# Mutations in a minibinder against an actinomycete STAS domain-containing protein

The target is a STAS domain-containing protein from Actinomycetes.

Target sequence: MSFAVTALPAIAGHRWVCVEGTVDASTAGDVRSVLDGALRPPTRRLTIDLSRARVTDPAGRRCLADMTARAEALGIETSVVDPGRSLPGHAVATPPEPAAASAELALA

Starting binder sequence: SPRREALRALEEIIRALEASGDPEARESARDWRAYARRKARRNPEALRHLRAPIRQYRRHFPELNKILAQ

Here is the predicted structure of the unmutated complex.
């Protein structure tokens, strides 16, 4: 009930995938299955939205790392929206500036 | 209702895509319409789960917001 992964249909080659809830060993398979579908043509850009997610163990982190690496290997421009910093060392859609400056930039 | 709100949001996106001058965006509208029909037909309650993802997508795809704000 508290977990969902949703892949919206592409718009001009851009696909948005939203994860809600905890990504761990018990849910990683669902995330992988949805992302497998999202990597199919005509996807040229992929955004994974983790703003409502928590990635709480190595299985969850590995799943997301594997899938983003796979997307990049396919030439898919990949972004991750991760304001909670659940995926350390991954590129975020927003620059890594301090929170106050980021809020001002979002308004600009 | 949450279900009706989600259907309205899907329809707004579909109409914006259909009105686009970009042929690839118009082609995307067909995929979105098929998606909406499948969700409404197979599991009407699944539409309630689409509200947050659609809202987040509109936030990150401002071209749709310009069309919808007309």
């Amino acid at each position: 009930m508290s977990f969902a992964v949703t892949a919206l249909p592409a718009i001009a080659g851009h696909r948005w995938v939203c994860v809600e809830g905890t990504v761990d060993a018990s849910t990683a398979g669902d995330v992988r299955s949805v992302l497998d579908g999202a990597l199919r043509p005509p996807t040229r850009r992929l955004t994974i939205d983790l703003s409502r997610a928590r990635v709480t163990d190595p299985a969850g982190r590995r799943c997301l790392a594997d899938m983003t690496a796979r997307a990049e290997a396919l030439g898919i421009e990949t972004s991750v929206v991760d304001p909670g910093r659940s995926l350390p060392g991954h590129a975020v859609a927003t620059p890594p500036e301090p929170a106050a400056a980021s809020a001002e930039l979002a308004l600009a | 209702s949450p279900r009706r709100e989600a259907l309205r949001a899907l329809e707004e996106i579909i109409r914006a895509l259909e009105a686009s001058g970009d042929p690839e965006a118009r082609e995307s509208a067909r995929d979105w319409r098929a998606y909406a029909r499948r969700k409404a037909r197979r599991n009407p309650e699944a539409l309630r789960h689409l509200r947050a993802p659609i809202r987040q997508y509109r936030r990150h795809f401002p071209e749709l917001n310009k069309i919808l704000a007309q």

Every structure described here, and every rise, fall or lack of change in affinity, is estimated by computation rather than measured.

1. The first design carries Ser28Thr + Ile54Val. In the starting binder, Ser28 on helix 2 hydrogen-bonds to the backbone of target Ala12, and Ile54 on helix 3 rests against target Leu8. Predicted affinity falls sharply, and the complex cannot be modelled reliably. The branching of threonine may crowd the target loop, or the shorter valine may leave Leu8 poorly covered, but the two effects cannot be separated. The starting binder remains the current lead.

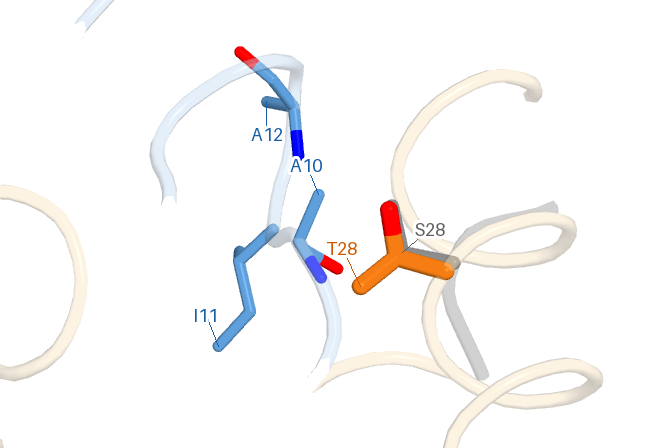
Ser28Thr near target Ala10, Ile11 and Ala12, with the variant overlaid on the earlier pose; the old side chain is gray, the new one orange and the target's residues blue. Dashes in these pictures mark polar contacts in a single prediction; a bond that most other predictions lack is treated as absent in the text.

2. Trp32Tyr alters a helix 2 residue that lies across target Leu8, Pro9 and Ile11 and hydrogen-bonds to the backbone of Pro9 and Ala10. The result is a fall in predicted affinity. Tyrosine keeps Pro9 and Ile11 but loses Leu8 and the Ala10 bond. Binder Ser28 also loses its hydrogen bond, although binder His49 reaches target Ala4. A single ring probably covers this loop less completely than the larger indole.

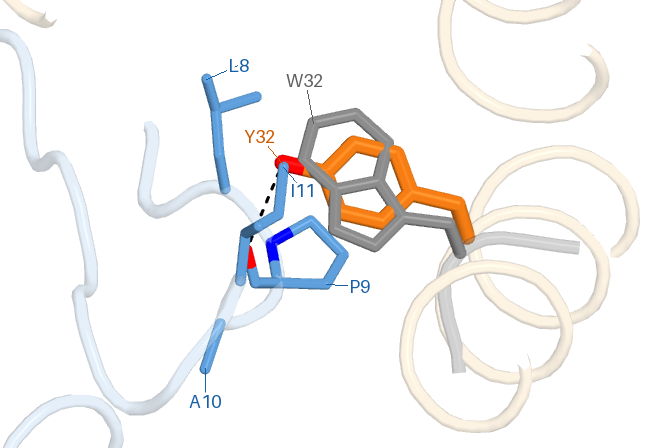
Trp32Tyr beside target Leu8, Pro9, Ala10 and Ile11.

3. One turn along helix 2, Tyr35Trp enlarges a side chain that sits against target Pro9. Predicted affinity falls. The tryptophan touches target Leu8 as well as Pro9, but binder Pro53 loses contact with target Thr6. The extra bulk may prevent the neighbouring helix from settling against the target.

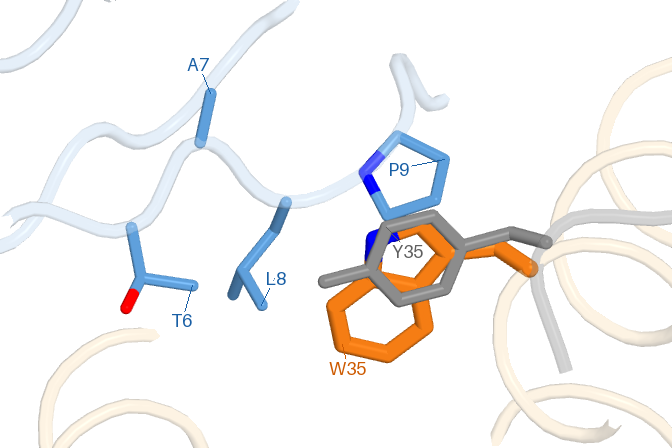
Tyr35Trp with target Thr6, Ala7, Leu8 and Pro9.

4. His60Leu replaces a helix 3 histidine that leans on Trp16, a strand residue of the target. Predicted affinity drops steeply, and no dependable binding arrangement emerges. Leucine is more hydrophobic, but it lacks the flat, polar ring that may suit histidine to lying against an indole.

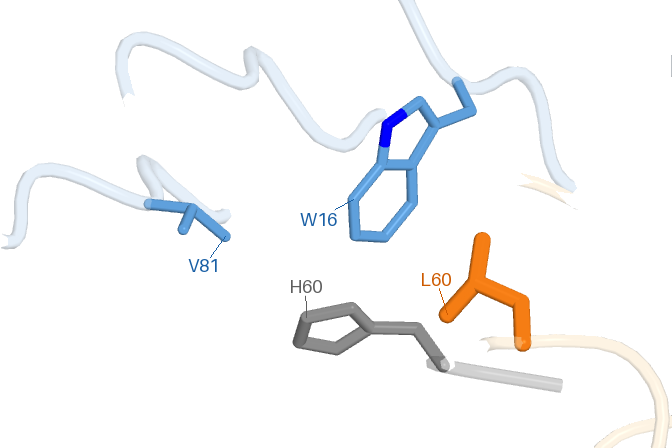
His60Leu near target Trp16 and Val81.

5. Leu50Arg changes a helix 3 residue that only grazes target Thr6. A large fall in predicted affinity follows, with the binder's placement left uncertain. So slight a contact does not explain the loss. Leucine may instead support the binder's own helical packing, which a charged side chain could disturb.

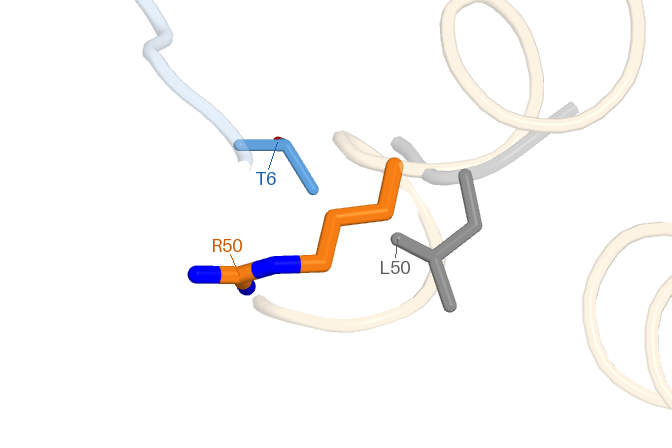
Leu50Arg next to target Thr6.

6. Gln56Lys + His60Gln changes two helix 3 residues, both in contact with target Trp16. Predicted affinity falls far below that of the current lead, and the model yields no trustworthy complex. Exchanging an amide and a ring for flexible side chains, one of them charged, may leave Trp16 poorly enclosed, though neither mutation can be singled out.

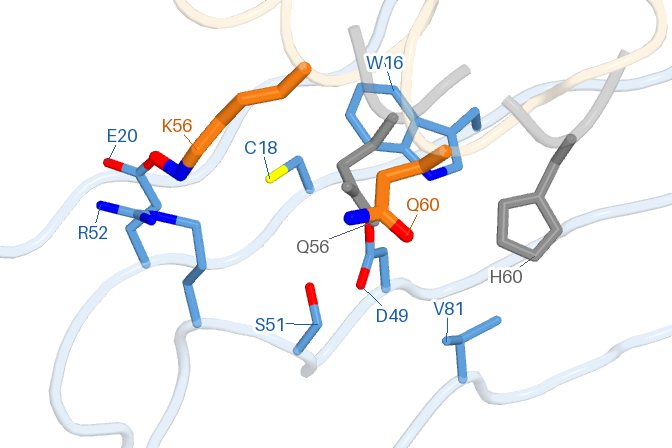
Gln56Lys + His60Gln, with target residues including Trp16, Asp49 and Ser51.

7. In Tyr35Phe + His49Arg, the helix 2 tyrosine that meets target Pro9 loses its hydroxyl, and a helix 3 histidine that brushes target Thr6 is replaced. Predicted affinity rises strongly, making this design the current lead. Phe35 contacts target Leu8 and Pro9, and Arg49 reaches target Ala4. Binder Ser28 moves its backbone hydrogen bond from target Ala12 to Ala10, while binder Glu24 and Pro53 release target Ala12 and Thr6, respectively. A wholly nonpolar ring may suit the hydrophobic loop, and arginine offers longer reach, but the gain belongs to the pair.

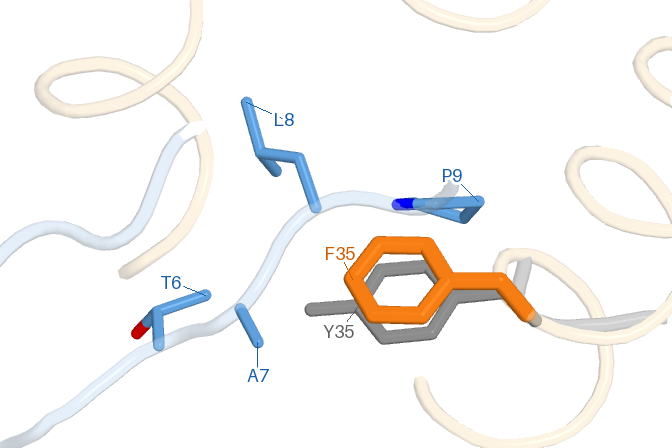
Tyr35Phe beside target Thr6, Ala7, Leu8 and Pro9, with the old binder overlaid on the new pose.

8. Arg49His + Gln56Arg is made with Phe35 retained. In the current lead, Arg49 touches target Ala4, while Gln56 contacts target Trp16 and Asp49 and hydrogen-bonds to target Ser51. Predicted affinity falls markedly. The binder shifts, with His49 only skimming target Glu20. Arg56 forms salt bridges with target Glu20 and Asp49, but loses Trp16 and the Ser51 hydrogen bond and approaches the like-charged target Arg52. Those costs may outweigh the salt bridges, although removing binder Arg49 could also be responsible.

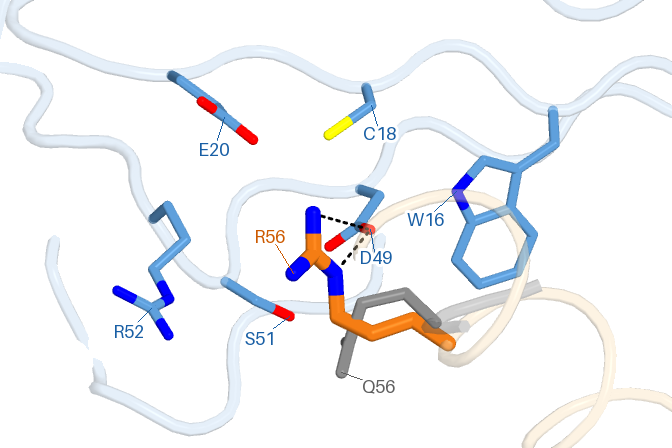
Gln56Arg among target Trp16, Glu20, Asp49, Ser51 and Arg52.

9. Arg49Phe puts an aromatic ring in place of the arginine that reaches target Ala4. The fall in predicted affinity is large. Phenylalanine makes only glancing contact with target Glu20, and the binder moves. Its Tyr57 gains a hydrogen bond to the backbone of target His14, but its Ala52 leaves target Arg52 and its Gln56 loses the bond to target Ser51. A long, positive side chain seems better suited to this spot near an acidic residue.

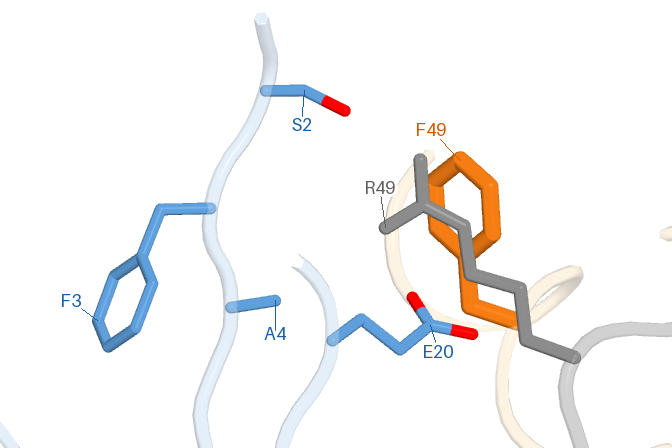
Arg49Phe with target Ser2, Phe3, Ala4 and Glu20.

10. Trp32Tyr + Phe35Arg replaces both helix 2 aromatics that cover target Leu8 and Pro9; Trp32 also contacts target Ile11 and bonds to the Pro9 backbone. Predicted affinity falls heavily, and no convincing complex is obtained. Tyrosine alone is already unfavourable in design 2, and a charge beside the nonpolar loop plausibly adds to the cost.

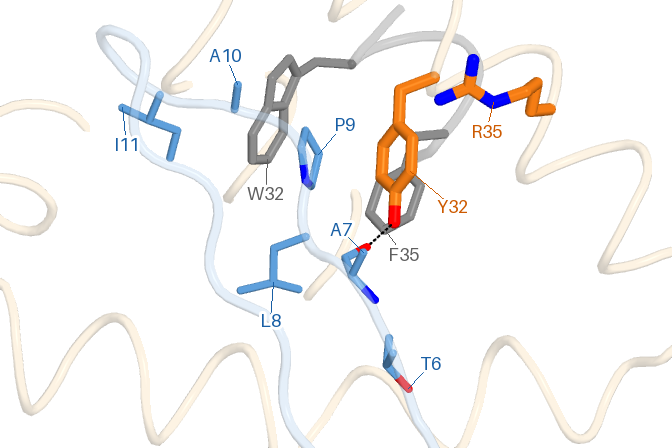
Trp32Tyr + Phe35Arg along the target segment from Thr6 to Ile11.

11. Glu24Met + Asn65Thr changes a helix 2 glutamate that forms a salt bridge with target Arg44 and a helix 4 asparagine that lightly touches target Leu105. This design falls below the current lead in predicted affinity. Met24 merely brushes target Ala12, and Thr65 has no lasting contact. Loss of the charge pair is the likelier cause, though it is not tested alone.

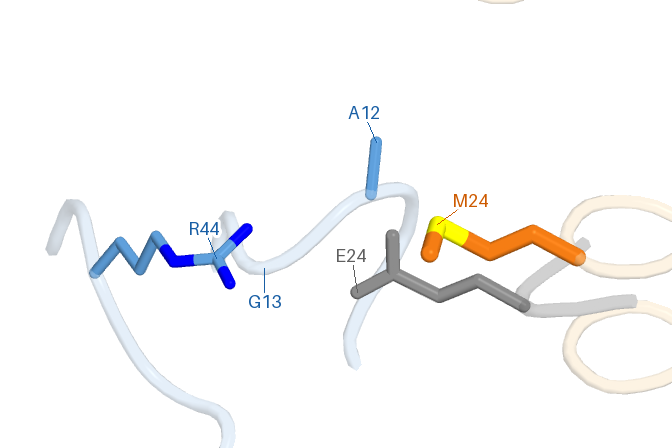
Glu24Met near target Ala12, Gly13 and Arg44.

12. Trp32Glu exchanges the indole spanning target Leu8, Pro9 and Ile11 for an acidic side chain. Predicted affinity plunges, and the binder cannot be positioned with confidence. Glutamate offers little nonpolar surface and lacks the indole NH that can donate a hydrogen bond to the Pro9 backbone, which probably makes it a poor partner for this loop.

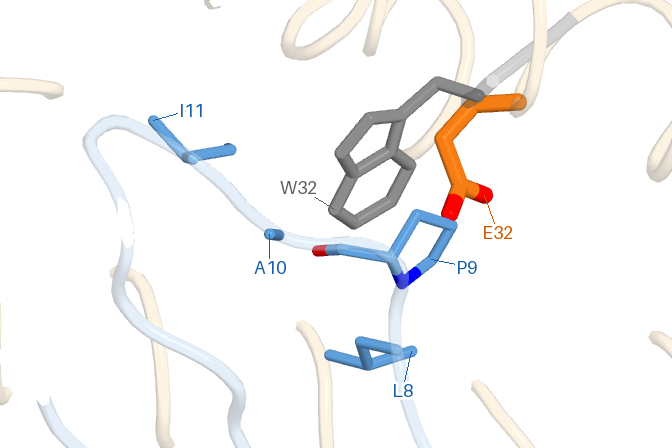
Trp32Glu beside target Leu8, Pro9, Ala10 and Ile11, with the variant overlaid on the earlier pose.

13. Pro53Leu + Ile67Met alters a helix 3 proline resting on target Cys18 and a helix 4 isoleucine in faint contact with target Ile11. Predicted affinity is essentially unchanged, and the current lead is kept. Leu53 spreads over target Thr6, Leu8 and Cys18, while Met67 has no steady partner. Binder Arg49 trades target Ala4 for a salt bridge with Glu20, and binder Ala52 loses target Arg52. The gains and losses may cancel.

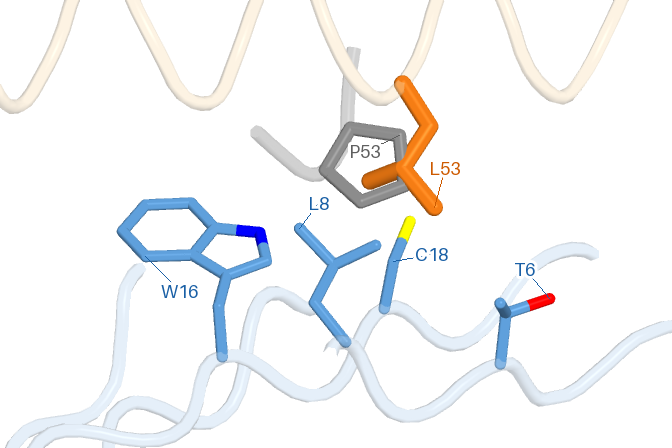
Pro53Leu facing target Thr6, Leu8, Trp16 and Cys18.

14. Glu24Ala + Pro53Lys replaces the binder's salt-bridge partner for target Arg44 and its proline against target Cys18. Here predicted affinity falls a long way. Ala24 makes no persistent contact. Lys53 keeps Cys18, hydrogen-bonds to target Thr6 and pairs with target Glu20, but binder Arg49, Ala52 and Gln56 lose target Ala4, Arg52 and Trp16, respectively. The new polar contacts apparently fail to repay these losses and the missing Arg44 bridge; either mutation could contribute.

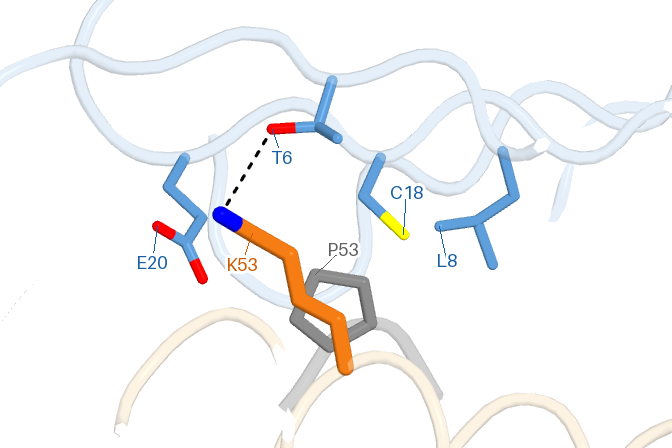
Pro53Lys with target Thr6, Leu8, Cys18 and Glu20.

15. Ala52Ser adds a hydroxyl to the helix 3 alanine that lies against target Arg52. Predicted affinity holds level, so the mutation is not carried forward. Serine hydrogen-bonds to target Glu20 and Arg52, and the binder shifts. Its Pro53 gains target Thr6, its Gln56 exchanges target Trp16 for Arg52, and its Arg49 leaves target Ala4. The new bonds may do little more than replace bonds to water.

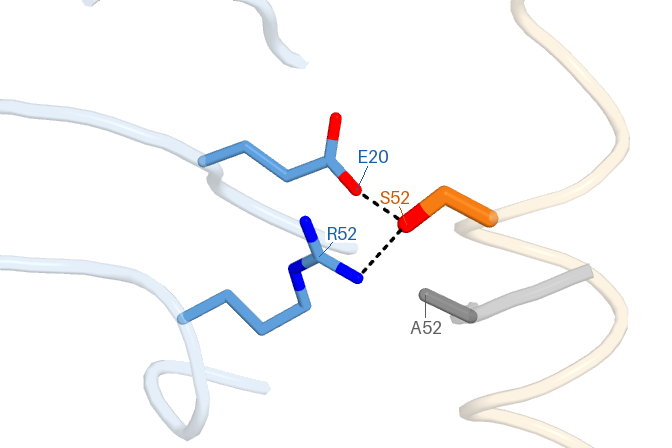
Ala52Ser near target Glu20 and Arg52.

16. Pro53Ala trims the binder residue that meets target Cys18. There is no appreciable change in predicted affinity, and the current lead stands. Alanine preserves the Cys18 contact. Binder Glu24, Arg49 and Leu64 gain target Ala12, Glu20 and Ile11, respectively, while binder Ala52 loses target Arg52. Together with design 13, this suggests that nonpolar side chains of several sizes fit here.

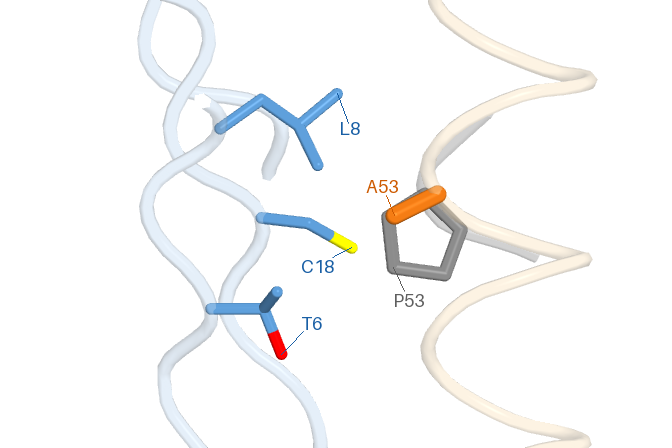
Pro53Ala opposite target Thr6, Leu8 and Cys18.

17. Phe35Leu substitutes an aliphatic side chain for the helix 2 ring that contacts target Leu8 and Pro9. Predicted affinity rises, and the design becomes the current lead. Leu35 touches only Pro9, but binder Asp31 now joins it there, and binder Pro53 regains target Thr6 and Leu8, although binder Arg49 leaves target Ala4. A smaller nonpolar residue may let both helices sit closer, consistent with the loss seen for tryptophan in design 3.

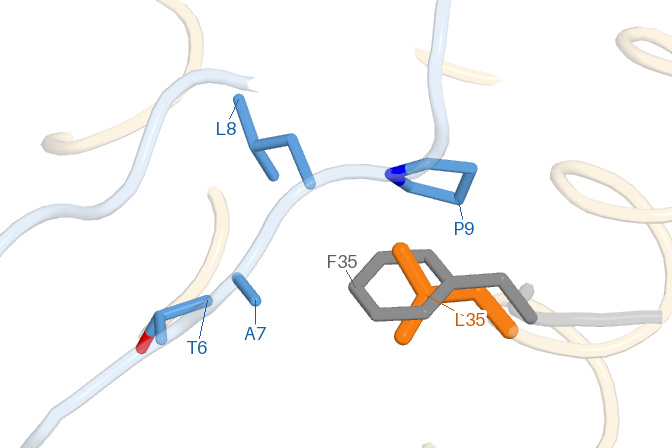
Phe35Leu alongside target Thr6, Ala7, Leu8 and Pro9.

18. With Leu35 and Arg49 in place, Asp22Arg reverses the charge of a binder loop residue that has no stable contact with the target. Predicted affinity falls. Arginine likewise finds no partner, and binder Tyr57 gains a hydrogen bond to the backbone of target His14, so the contacts do not account for the result. The aspartate may help stabilise the start of helix 2.

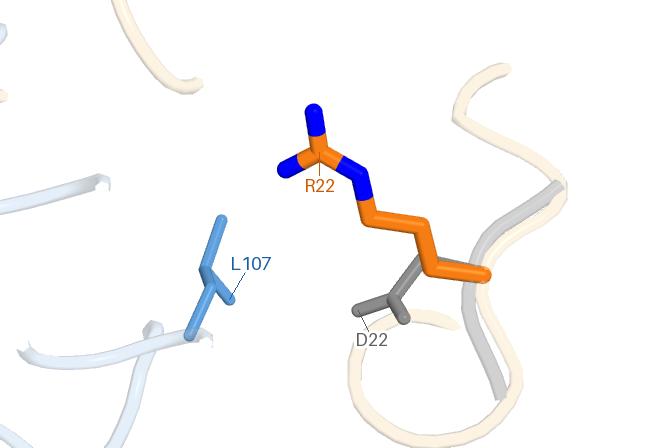
Asp22Arg and target Leu107, with the old binder overlaid on the new pose.

19. His60Gln + Phe61His changes the helix 3 histidine against target Trp16 and the following loop residue, which contacts target His14. Relative to the current lead, predicted affinity falls. Both contacts survive, and His61 adds a hydrogen bond to His14, but binder Gln56 loses target Asp49. The more polar pair may cover these target rings less well, although their separate contributions are unknown.

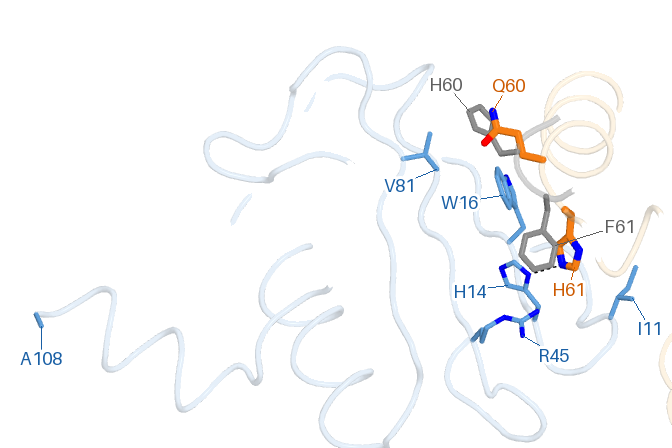
His60Gln + Phe61His, with target residues including Ile11, His14 and Trp16.

The best design overall is design 17, which differs from the starting binder by Tyr35Leu + His49Arg. Its predicted affinity is far higher than at the start, and its interface is modelled with confidence.

Final binder sequence: SPRREALRALEEIIRALEASGDPEARESARDWRALARRKARRNPEALRRLRAPIRQYRRHFPELNKILAQ

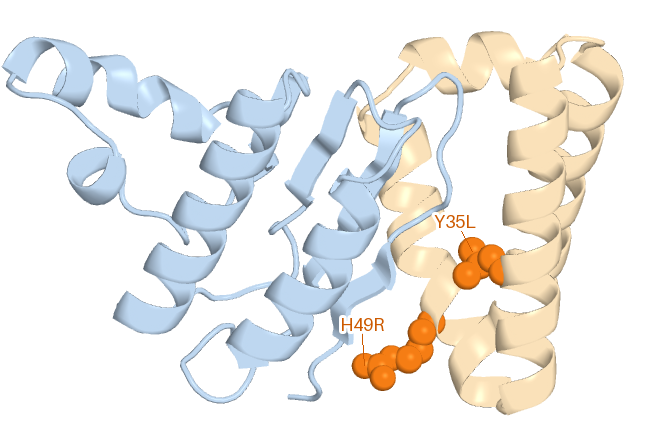
The whole final complex, with the target in pale blue, the binder in pale orange and the side chains that differ from the start as orange spheres.

The predictions favor a binder that covers the target's Leu8 to Ile11 loop with nonpolar side chains while hydrogen-bonding to its backbone. Binder Trp32 does both, and fares better than tyrosine or glutamate. Around it, binder Leu17, Ile54 and Tyr57 help cover target Ile11 and Leu8, and binder Ser28 bonds to the backbone of target Ala10. Binder position 35 is best served by a moderate nonpolar side chain against target Pro9, with leucine preferred to phenylalanine and tryptophan disfavoured.

On the target's strands, the predictions favor keeping binder Gln56, Tyr57 and His60 around Trp16, with binder Phe61 against target His14. Binder position 53 accepts proline, alanine or leucine over target Cys18, and position 52 accepts alanine or serine. At the edges, the favored residues are binder Arg49, which hydrogen-bonds to target Ser2 in the final model, and binder Glu24, paired with target Arg44, although the evidence for Glu24 comes only from double mutations.

The predictions argue against charges at binder positions 32 and 35, leucine at 60 and phenylalanine at 49. They also disfavor arginine in place of binder Leu50 or Asp22, despite how little these residues touch the target. Designs with lysine or arginine at binder position 53 or 56, always alongside a second mutation, also fare poorly, even when they form new salt bridges. Added polar contacts appear to be worth little here unless the packing around target Leu8, Pro9 and Trp16 is preserved.